The target was a Sel1 repeat family protein from Alphaproteobacteria.

Target sequence: MIDSSAYIDALAEAQSTTREDARVISLLEQACEEGDDRATYALAQCSRYGSFGYPLDTQKAHNLTKTLENSNIAEAIFNLARDYDIGHCVRADPKKAFALYMSAALLGDAESCAQVAQYFNRGEIVPLNRKIAKAWKARSKCDEKLIAPPYRRWLS

Starting minibinder: MEITIKKELIDKELDVFEITLEVDGHIFVRIFIQGDILFVDVDDKSYFFELPSPVDVDDDDFSVTIEKIDDKLIVKVNDEEFTIDLKDEE

Here is the predicted structure of the unmutated complex.
């Protein structure tokens, strides 16, 4: 995994009381070009919400998030899973959503653990299994700071 | 046949195994095992198989192997073998 200093600078600028929105975006774009997955996710979120003057474009947010499918950015994988679960920017695909929720859950994403539990409680994509569902539900209530990977969110 | 392991995750508390790999440089495979389920994601297609008994991923004898023969992907979990036809369901 690439660890760009431009990403660290972008994070510091974004949290500054004198921040310049254009500088935040420029640093994120530089870090993304250098291959830092954290920056790719940050740009996806900026595109999703229109943050720091970045154009609001949910399709671009989805496309950037898709490139992170095999990354360690658990929240990005969760967001992608939700897109497939509800058919946002892609045709709904519950099997694909389940696979992605499982990957994010194994990386420590609590919301994904809850979704995996729901799949085992419904028995739609996998056979109903209340023991497994209960175990995943319990995991979803753990403190994410203790089990979540360091790349969950770009801003807290 | 060329296999590159991209990611391997094991959770012994939940008895979960997941492996992500690339076959022949272009077939992306994700294998998930928990209890008596085997879930296999091949590119954009997903397959579910039921194991005859629950698997213990912490067992010394636990094994997962994958082999591509012609247009078939063969997934073996311990002593059980499952075949996915890569040409079907297109």
């Amino acid at each position: 995994m690439i660890d760009s200093s431009a990403y660290i600078d972008a994070l510091a600028e974004a949290q500054s009381t004198t921040r310049e929105d254009a500088r935040v975006i420029s640093l994120l774009e530089q870090a993304c070009e250098e291959g830092d997955d954290r920056a790719t996710y940050a740009l996806a979120q900026c595109s999703r919400y229109g943050s720091f003057g970045y154009p609001l474009d949910t399709q671009k947010a989805h496309n950037l998030t898709k490139t992170l499918e095999n990354s360690n950015i658990a929240e990005a994988i969760f967001n992608l899973a939700r897109d497939y679960d509800i058919g946002h920017c892609v045709r709904a695909d519950p099997k694909k959503a389940f696979a992605l929720y499982m990957s994010a859950a194994l990386l420590g994403d609590a919301e994904s653990c809850a979704q995996v539990a729901q799949y085992f409680n419904r028995g739609e994509i996998v056979p109903l299994n209340r023991k497994i569902a209960k175990a995943w539900k319990a995991r979803s209530k753990c403190d994410e700071k203790l089990i979540a990977p360091p790349y969950r969110r770009w801003l807290s | 046949m060329e296999i590159t392991i991209k990611k391997e995750l094991i959770d012994k508390e939940l008895d979960v195994f997941e492996i992500t790999l690339e076959v022949d440089g272009h077939i992306f495979v994700r294998i998930f095992i928990q209890g008596d389920i085997l879930f296999v994601d091949v590119d954009d297609k997903s397959y579910f198989f039921e194991l005859p008994s629950p698997v213990d991923v912490d067992d010394d004898d636990f094994s997962v192997t994958i082999e591509k023969i012609d247009d078939k992907l063969i997934v073996k979990v311990n002593d059980e073998e499952f075949t996915i036809d890569l040409k079907d369901e297109e």

Every structure and binding outcome below was computed, and none was measured in an experiment.

The first variant combined L9V, E13A and L14E, and predicted affinity fell sharply. The binder's Leu9 had rested against target Leu106 and Leu107, its Glu13 had formed a salt bridge with target Arg139, and its Leu14 had packed against target Ala135, Trp136 and Arg139. Afterwards the binder could not be placed with any confidence. Losing hydrophobic packing and a charge pair together was a plausible cause, but no single mutation could be blamed.

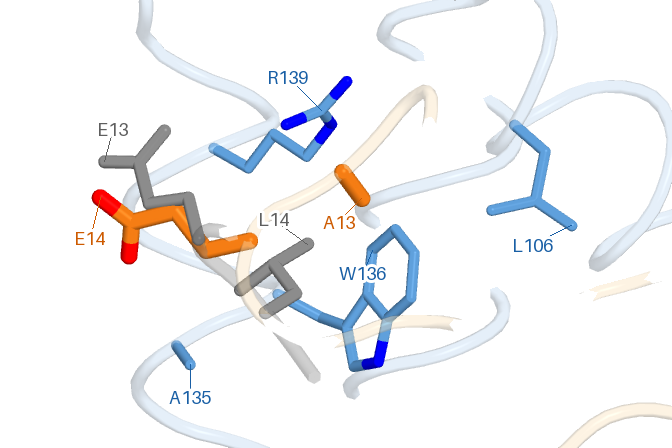
Binder mutations L14E and E13A near target Leu106, Ala135, Trp136 and Arg139, with old side chains in gray, new ones in orange and target residues in blue. Here and below, any dashes link polar atoms that lie close in one sampled model; a bond that most other predictions lack is treated as absent in the text.

I37L left predicted affinity about where it was. On the binder's fourth strand, Ile37 had touched target Phe120, while leucine reached Phe98 and Val126 as well. This nonpolar patch seemed to accept either isomer, and the extra contacts brought no benefit. The starting design remained the running best.

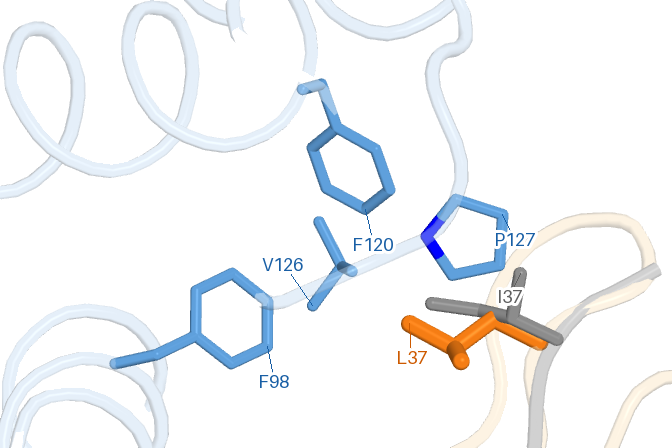
I37L beside target Phe98, Phe120, Val126 and Pro127.

With F48L, on the fifth strand, predicted affinity rose. Phenylalanine had packed against target Pro127, and leucine covered both Pro127 and Val126. The binder's Phe32 also gained contacts with target Ala99 and Leu106. A smaller aliphatic side chain may have fitted this target loop more closely and let the sheet settle against the neighbouring helix. This variant became the running best.

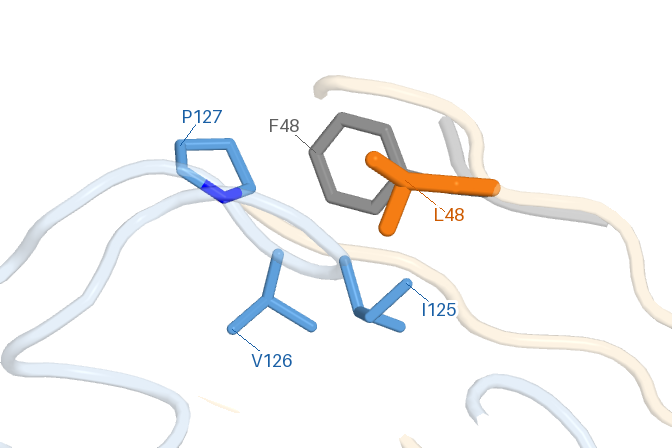
F48L beside target Ile125, Val126 and Pro127.

K7Q, on the first strand, was expected to hurt binding and was not kept. In the running best, lysine only grazed target Asn72 and Leu107, and glutamine did the same. The mutation removed a positive charge, but the contacts offered no explanation for the loss.

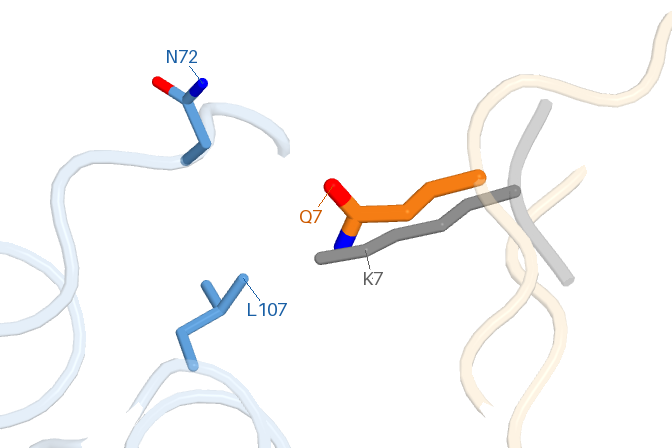
K7Q near target Asn72 and Leu107.

R30K, F32L and I37V together made little difference to predicted affinity and were not carried forward. The binder's Arg30 had made a salt bridge with target Glu69 and hydrogen bonds to Asn70, Ser103 and the Glu69 backbone. Lysine kept only the bond to Ser103, though it no longer sat close to the like charge of target Lys96. Binder Leu32 held target Met102 but lost Ala99 and Leu106, and binder Val37 kept isoleucine's contacts. Arginine's network was perhaps worth less than it looked, although the mutations could have offset one another.

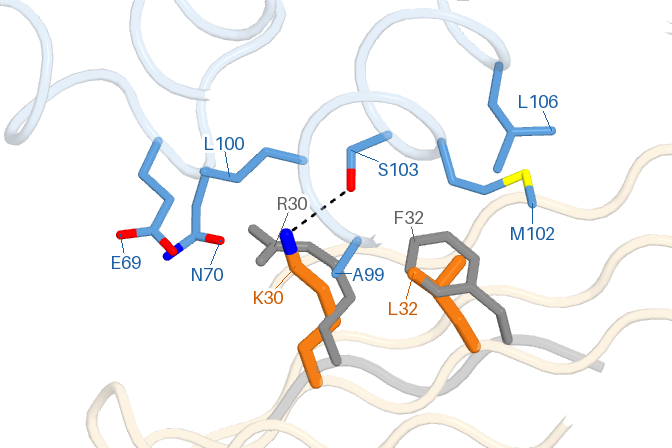
R30K and F32L near target Glu69, Asn70, Ala99, Met102, Ser103 and Leu106.

Predicted affinity dropped steeply with D44G, which was discarded. Asp44, in a binder loop, had formed a salt bridge with target Lys96, whereas glycine only brushed Asp93 and Lys96 on the target. The binder's Asp41 also lost its own salt bridge to Lys96 and its contact with target Ala99. Glycine frees the backbone, so it may have loosened the loop and disturbed its neighbours.

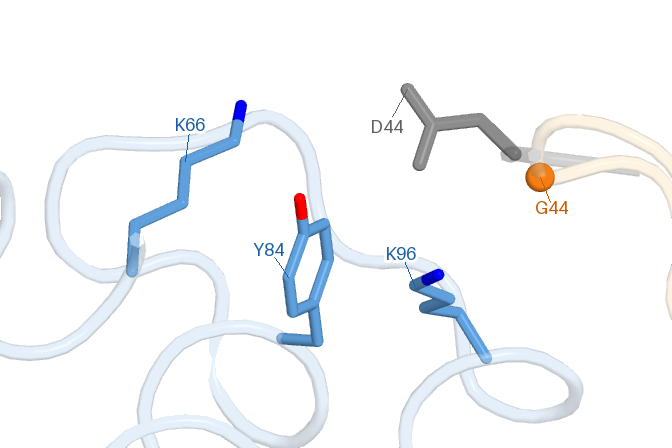
D44G near target Lys66, Tyr84 and Lys96.

The combination of R30E, F39R and E50P lowered predicted affinity and was set aside. Binder Glu30 gave up all of arginine's polar contacts and merely touched target Ala99. On the fourth strand, Phe39 had packed against target Lys95 and Phe98, and arginine instead made a hydrogen bond to the backbone of target Ile125. Binder Pro50 lost glutamate's contact with target Pro127. The binder also shifted on the target, which made the individual effects hard to separate.

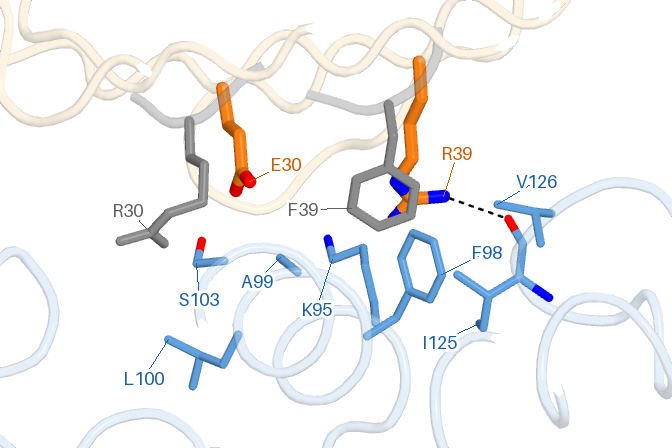
R30E and F39R near target Lys95, Phe98, Ala99, Ser103 and Ile125.

F39R alone was expected to hurt badly, so the running best stood. Arginine still lay against target Lys95 and Phe98 and added a hydrogen bond to the Lys95 backbone. However, binder Phe32 lost target Ala99 and Leu106, and binder Asp41 lost its salt bridge to target Lys96. A positive charge probably suited this largely nonpolar site, bordered by lysines, poorly. The larger loss here also showed that the preceding mutations did not simply add up.

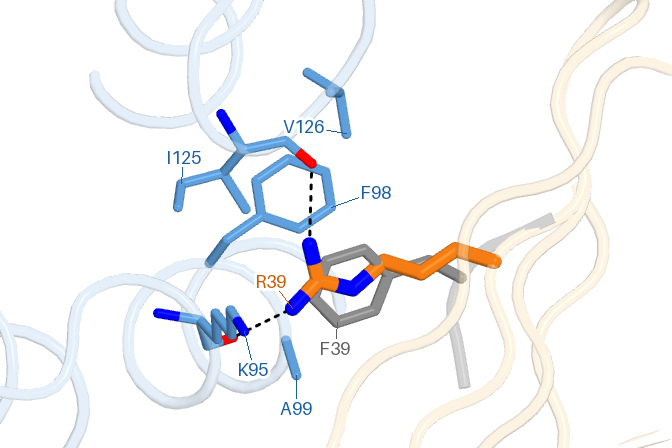
F39R beside target Lys95, Phe98, Ala99, Ile125 and Val126.

For D44R, predicted affinity was essentially unchanged, and the mutation was not adopted. The loop's salt bridge with target Lys96 disappeared, and arginine found no lasting partner. Unlike with glycine, the binder's Asp41 kept its bridge to Lys96. This suggested that the charge pair at position 44 was dispensable, and that D44G had more likely harmed the loop's shape or the Asp41 interaction.

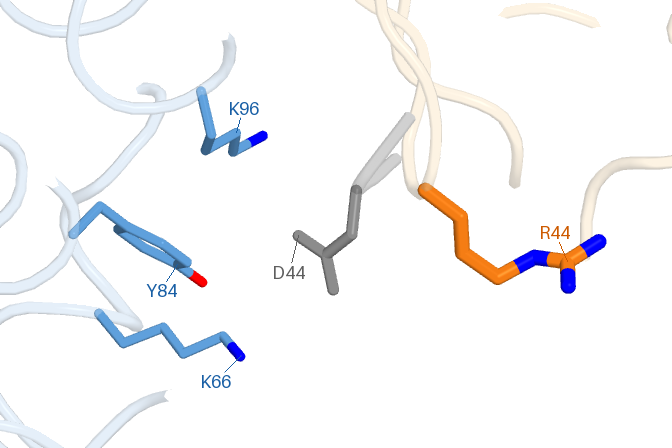
D44R near target Lys66, Tyr84 and Lys96.

Another charge reversal in a binder loop, E13K, brought predicted affinity down and was dropped. Glutamate had paired with target Arg139, while lysine made no persistent contact with the target. Since no other contacts changed, the likely cause was the lost salt bridge, perhaps with some repulsion between lysine and arginine.

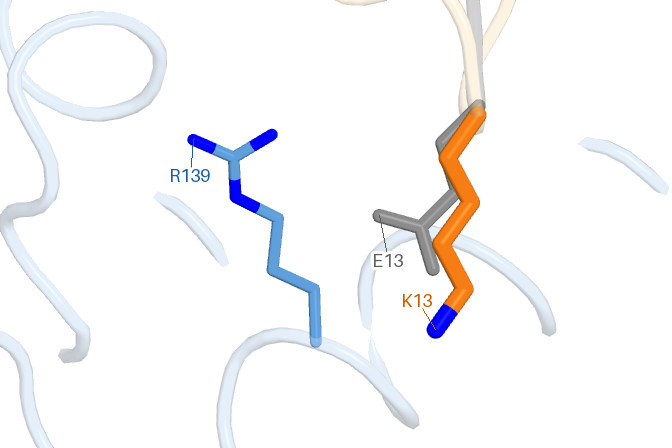
E13K near target Arg139.

F32L by itself was expected neither to help nor to hurt, and phenylalanine was retained. From the middle of the binder's third strand, the ring had spanned target Ala99, Met102 and Leu106. Leucine kept the first two and lost Leu106. A fairly large hydrophobic side chain appeared to be enough here, whether aromatic or not.

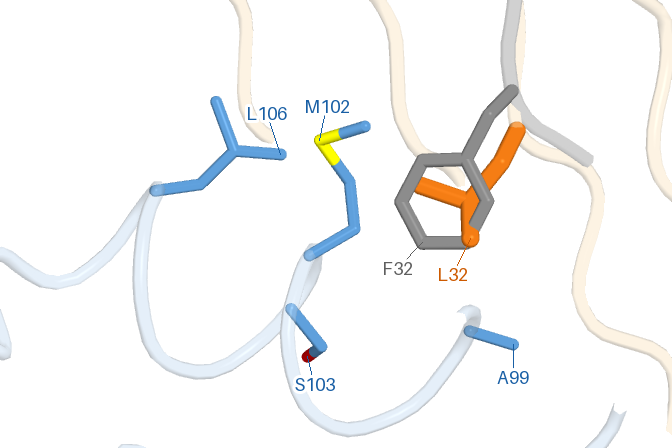
F32L beside target Ala99, Met102, Ser103 and Leu106.

E18K, on the second strand, raised predicted affinity and joined F48L in the running best. Like glutamate, lysine made a hydrogen bond to target Ser103 and packed against target Leu106. The differences lay elsewhere: binder Lys7 gained a hydrogen bond to target Asn72, and binder Arg30 lost its bond to Ser103 while packing against target Glu69. Reversing a charge on this very acidic binder may have improved the electrostatics, but the residue's own contacts did not account for the gain.

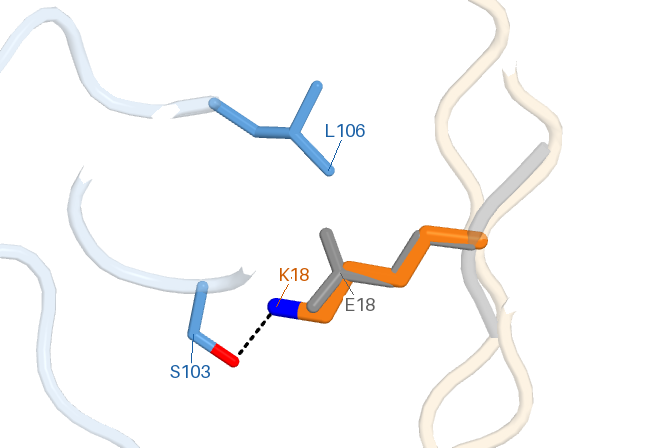
E18K beside target Ser103 and Leu106.

When L14M, F39Y and T65R were made together, predicted affinity fell, and none was kept. Binder Met14 preserved leucine's packing against target Ala135, Trp136 and Arg139, and binder position 65 had no stable target contact before or after. Binder Tyr39 touched target Ala99 in place of Lys95 and Phe98. That made tyrosine the main suspect, though this variant could not isolate it.

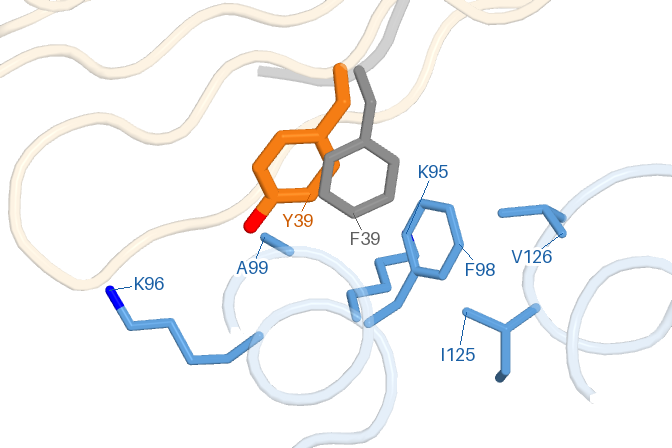
F39Y near target Lys95, Lys96, Phe98 and Ala99.

On its own, F39Y caused a large fall in predicted affinity and was also discarded. The ring again left target Lys95 and Phe98 for Ala99. Binder Phe28 lost target Asn70, binder Asp41 lost Ala99, and binder Asp43 lost a backbone hydrogen bond with target Lys96. The added hydroxyl may have been too bulky or too polar for the site. Together with F39R, this pointed to a preference for a purely nonpolar side chain.

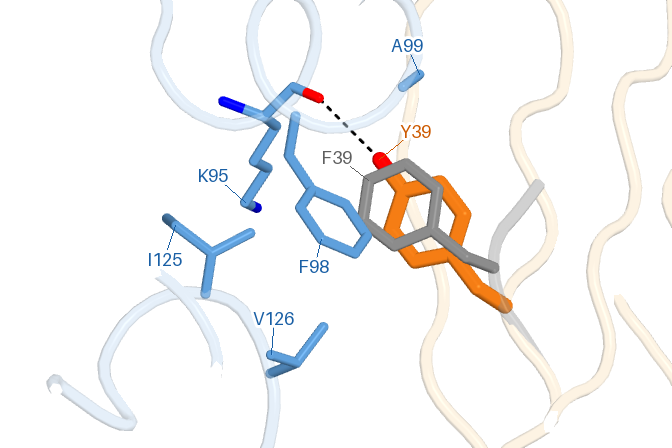
F39Y beside target Lys95, Phe98, Ala99, Ile125 and Val126.

L14A, D43L and S46A were jointly expected to hurt a great deal, leaving the running best unchanged. Binder Ala14 still reached target Trp136 but no longer Ala135 or Arg139. Binder Leu43 lost the backbone hydrogen bond with target Lys96, while binder Ala46 touched target Lys95 just as serine had. Thinner packing at position 14 and a disturbed loop at position 43 were both reasonable explanations.

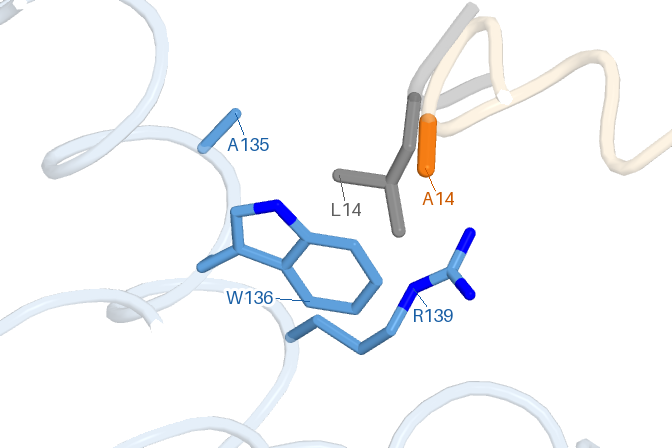
L14A beside target Ala135, Trp136 and Arg139.

V16A sent predicted affinity far down and was not retained. On the binder's second strand, valine had packed against target Leu106, which alanine could hardly reach. Binder Phe32 and Asp41 also lost contact with target Ala99, and binder Asp43 lost its bond with target Lys96. Removing two methyl groups probably left a gap in the hydrophobic interface, and alanine is also less suited to a strand than valine.

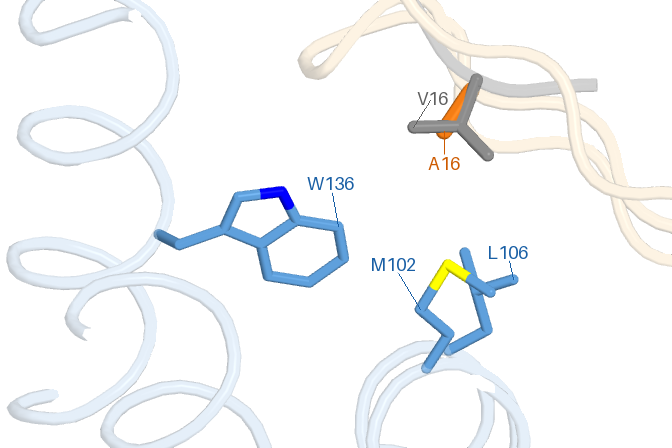
V16A near target Met102, Leu106 and Trp136.

R30N, I33L and L38V together lifted predicted affinity, and all three entered the running best. The binder's Arg30 had paired with target Glu69 but also sat near the positive charge of target Lys96. Asparagine shed both interactions and kept the hydrogen bond to target Asn70. Binder positions 33 and 38 had no regular target contact in either form, while binder Phe39 gained target Ile125 and binder Leu48 lost target Val126. Relief of repulsion may have contributed, as may repacking within the binder, but no mutation could be credited alone.

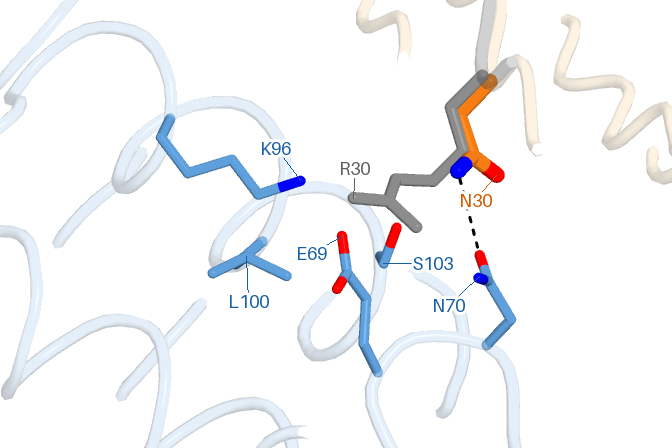
R30N near target Glu69, Asn70, Lys96 and Ser103.

With F17S, T20V and F32V, predicted affinity fell a long way, and the variant was set aside. Binder Val32 held only target Met102, losing Ala99 and Leu106. Binder position 20 only skimmed target Asn70 with either residue, and position 17 had no lasting target contact. Binder Asn30 also lost its hydrogen bond to Asn70. Valine may have been too short where leucine had sufficed, but replacing Phe17 with serine could equally have weakened the binder's fold.

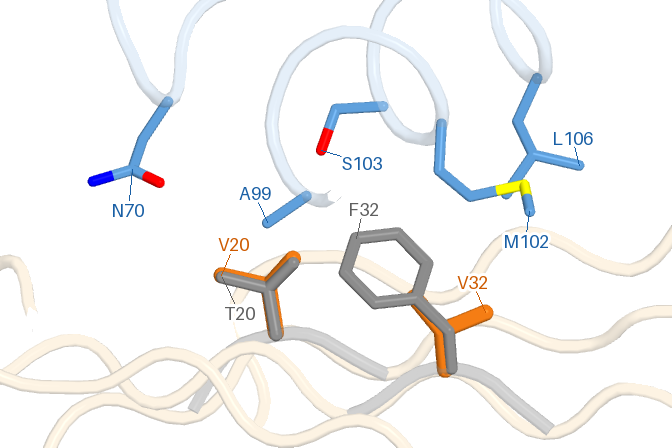
F32V and T20V near target Asn70, Ala99, Met102 and Leu106.

The overall best design carried E18K, R30N, I33L, L38V and F48L. Its interface was confidently modelled, and its predicted affinity was far above that of the start.

Final sequence: MEITIKKELIDKELDVFKITLEVDGHIFVNIFLQGDIVFVDVDDKSYLFELPSPVDVDDDDFSVTIEKIDDKLIVKVNDEEFTIDLKDEE

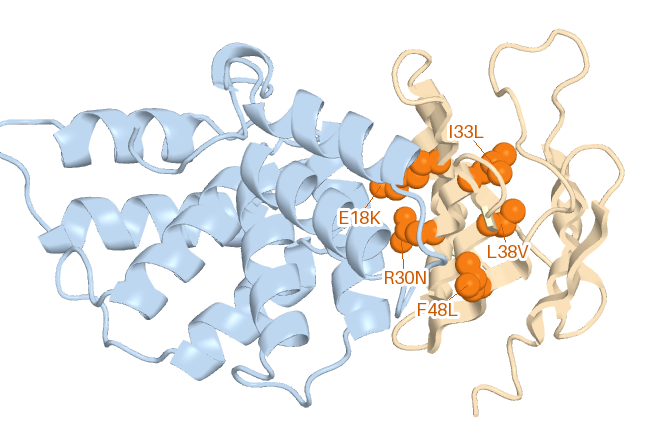
The final complex, with the target in pale blue, the binder in pale orange and side chains that differ from the start as orange spheres.

The predictions favored a binder that laid a hydrophobic sheet across the target's helices. Binder position 39 did best with phenylalanine against target Lys95, Phe98, Ala99, Ile125 and Val126. Position 16 favored valine over alanine against target Leu106, and position 32 accepted phenylalanine or leucine over target Ala99 and Met102. Binder Leu14 covered target Ala135, Trp136 and Arg139, with less direct evidence because it was never changed alone. Near target Phe120 and Pro127, binder position 37 tolerated isoleucine or leucine, and position 48 favored leucine over phenylalanine.

Among the binder's polar positions, the predictions favored glutamate at 13 facing target Arg139, lysine at 7 and 18, and, as part of a combined change, neutral asparagine at 30 beside target Asn70. Binder Asp41 paired with target Lys96, while the salt bridge from binder position 44 appeared optional. The changes to avoid in the binder were a charge or hydroxyl at 39, alanine at 16, lysine at 13, glutamine at 7 and glycine at 44, with more tentative warnings against small side chains at 14 and 32.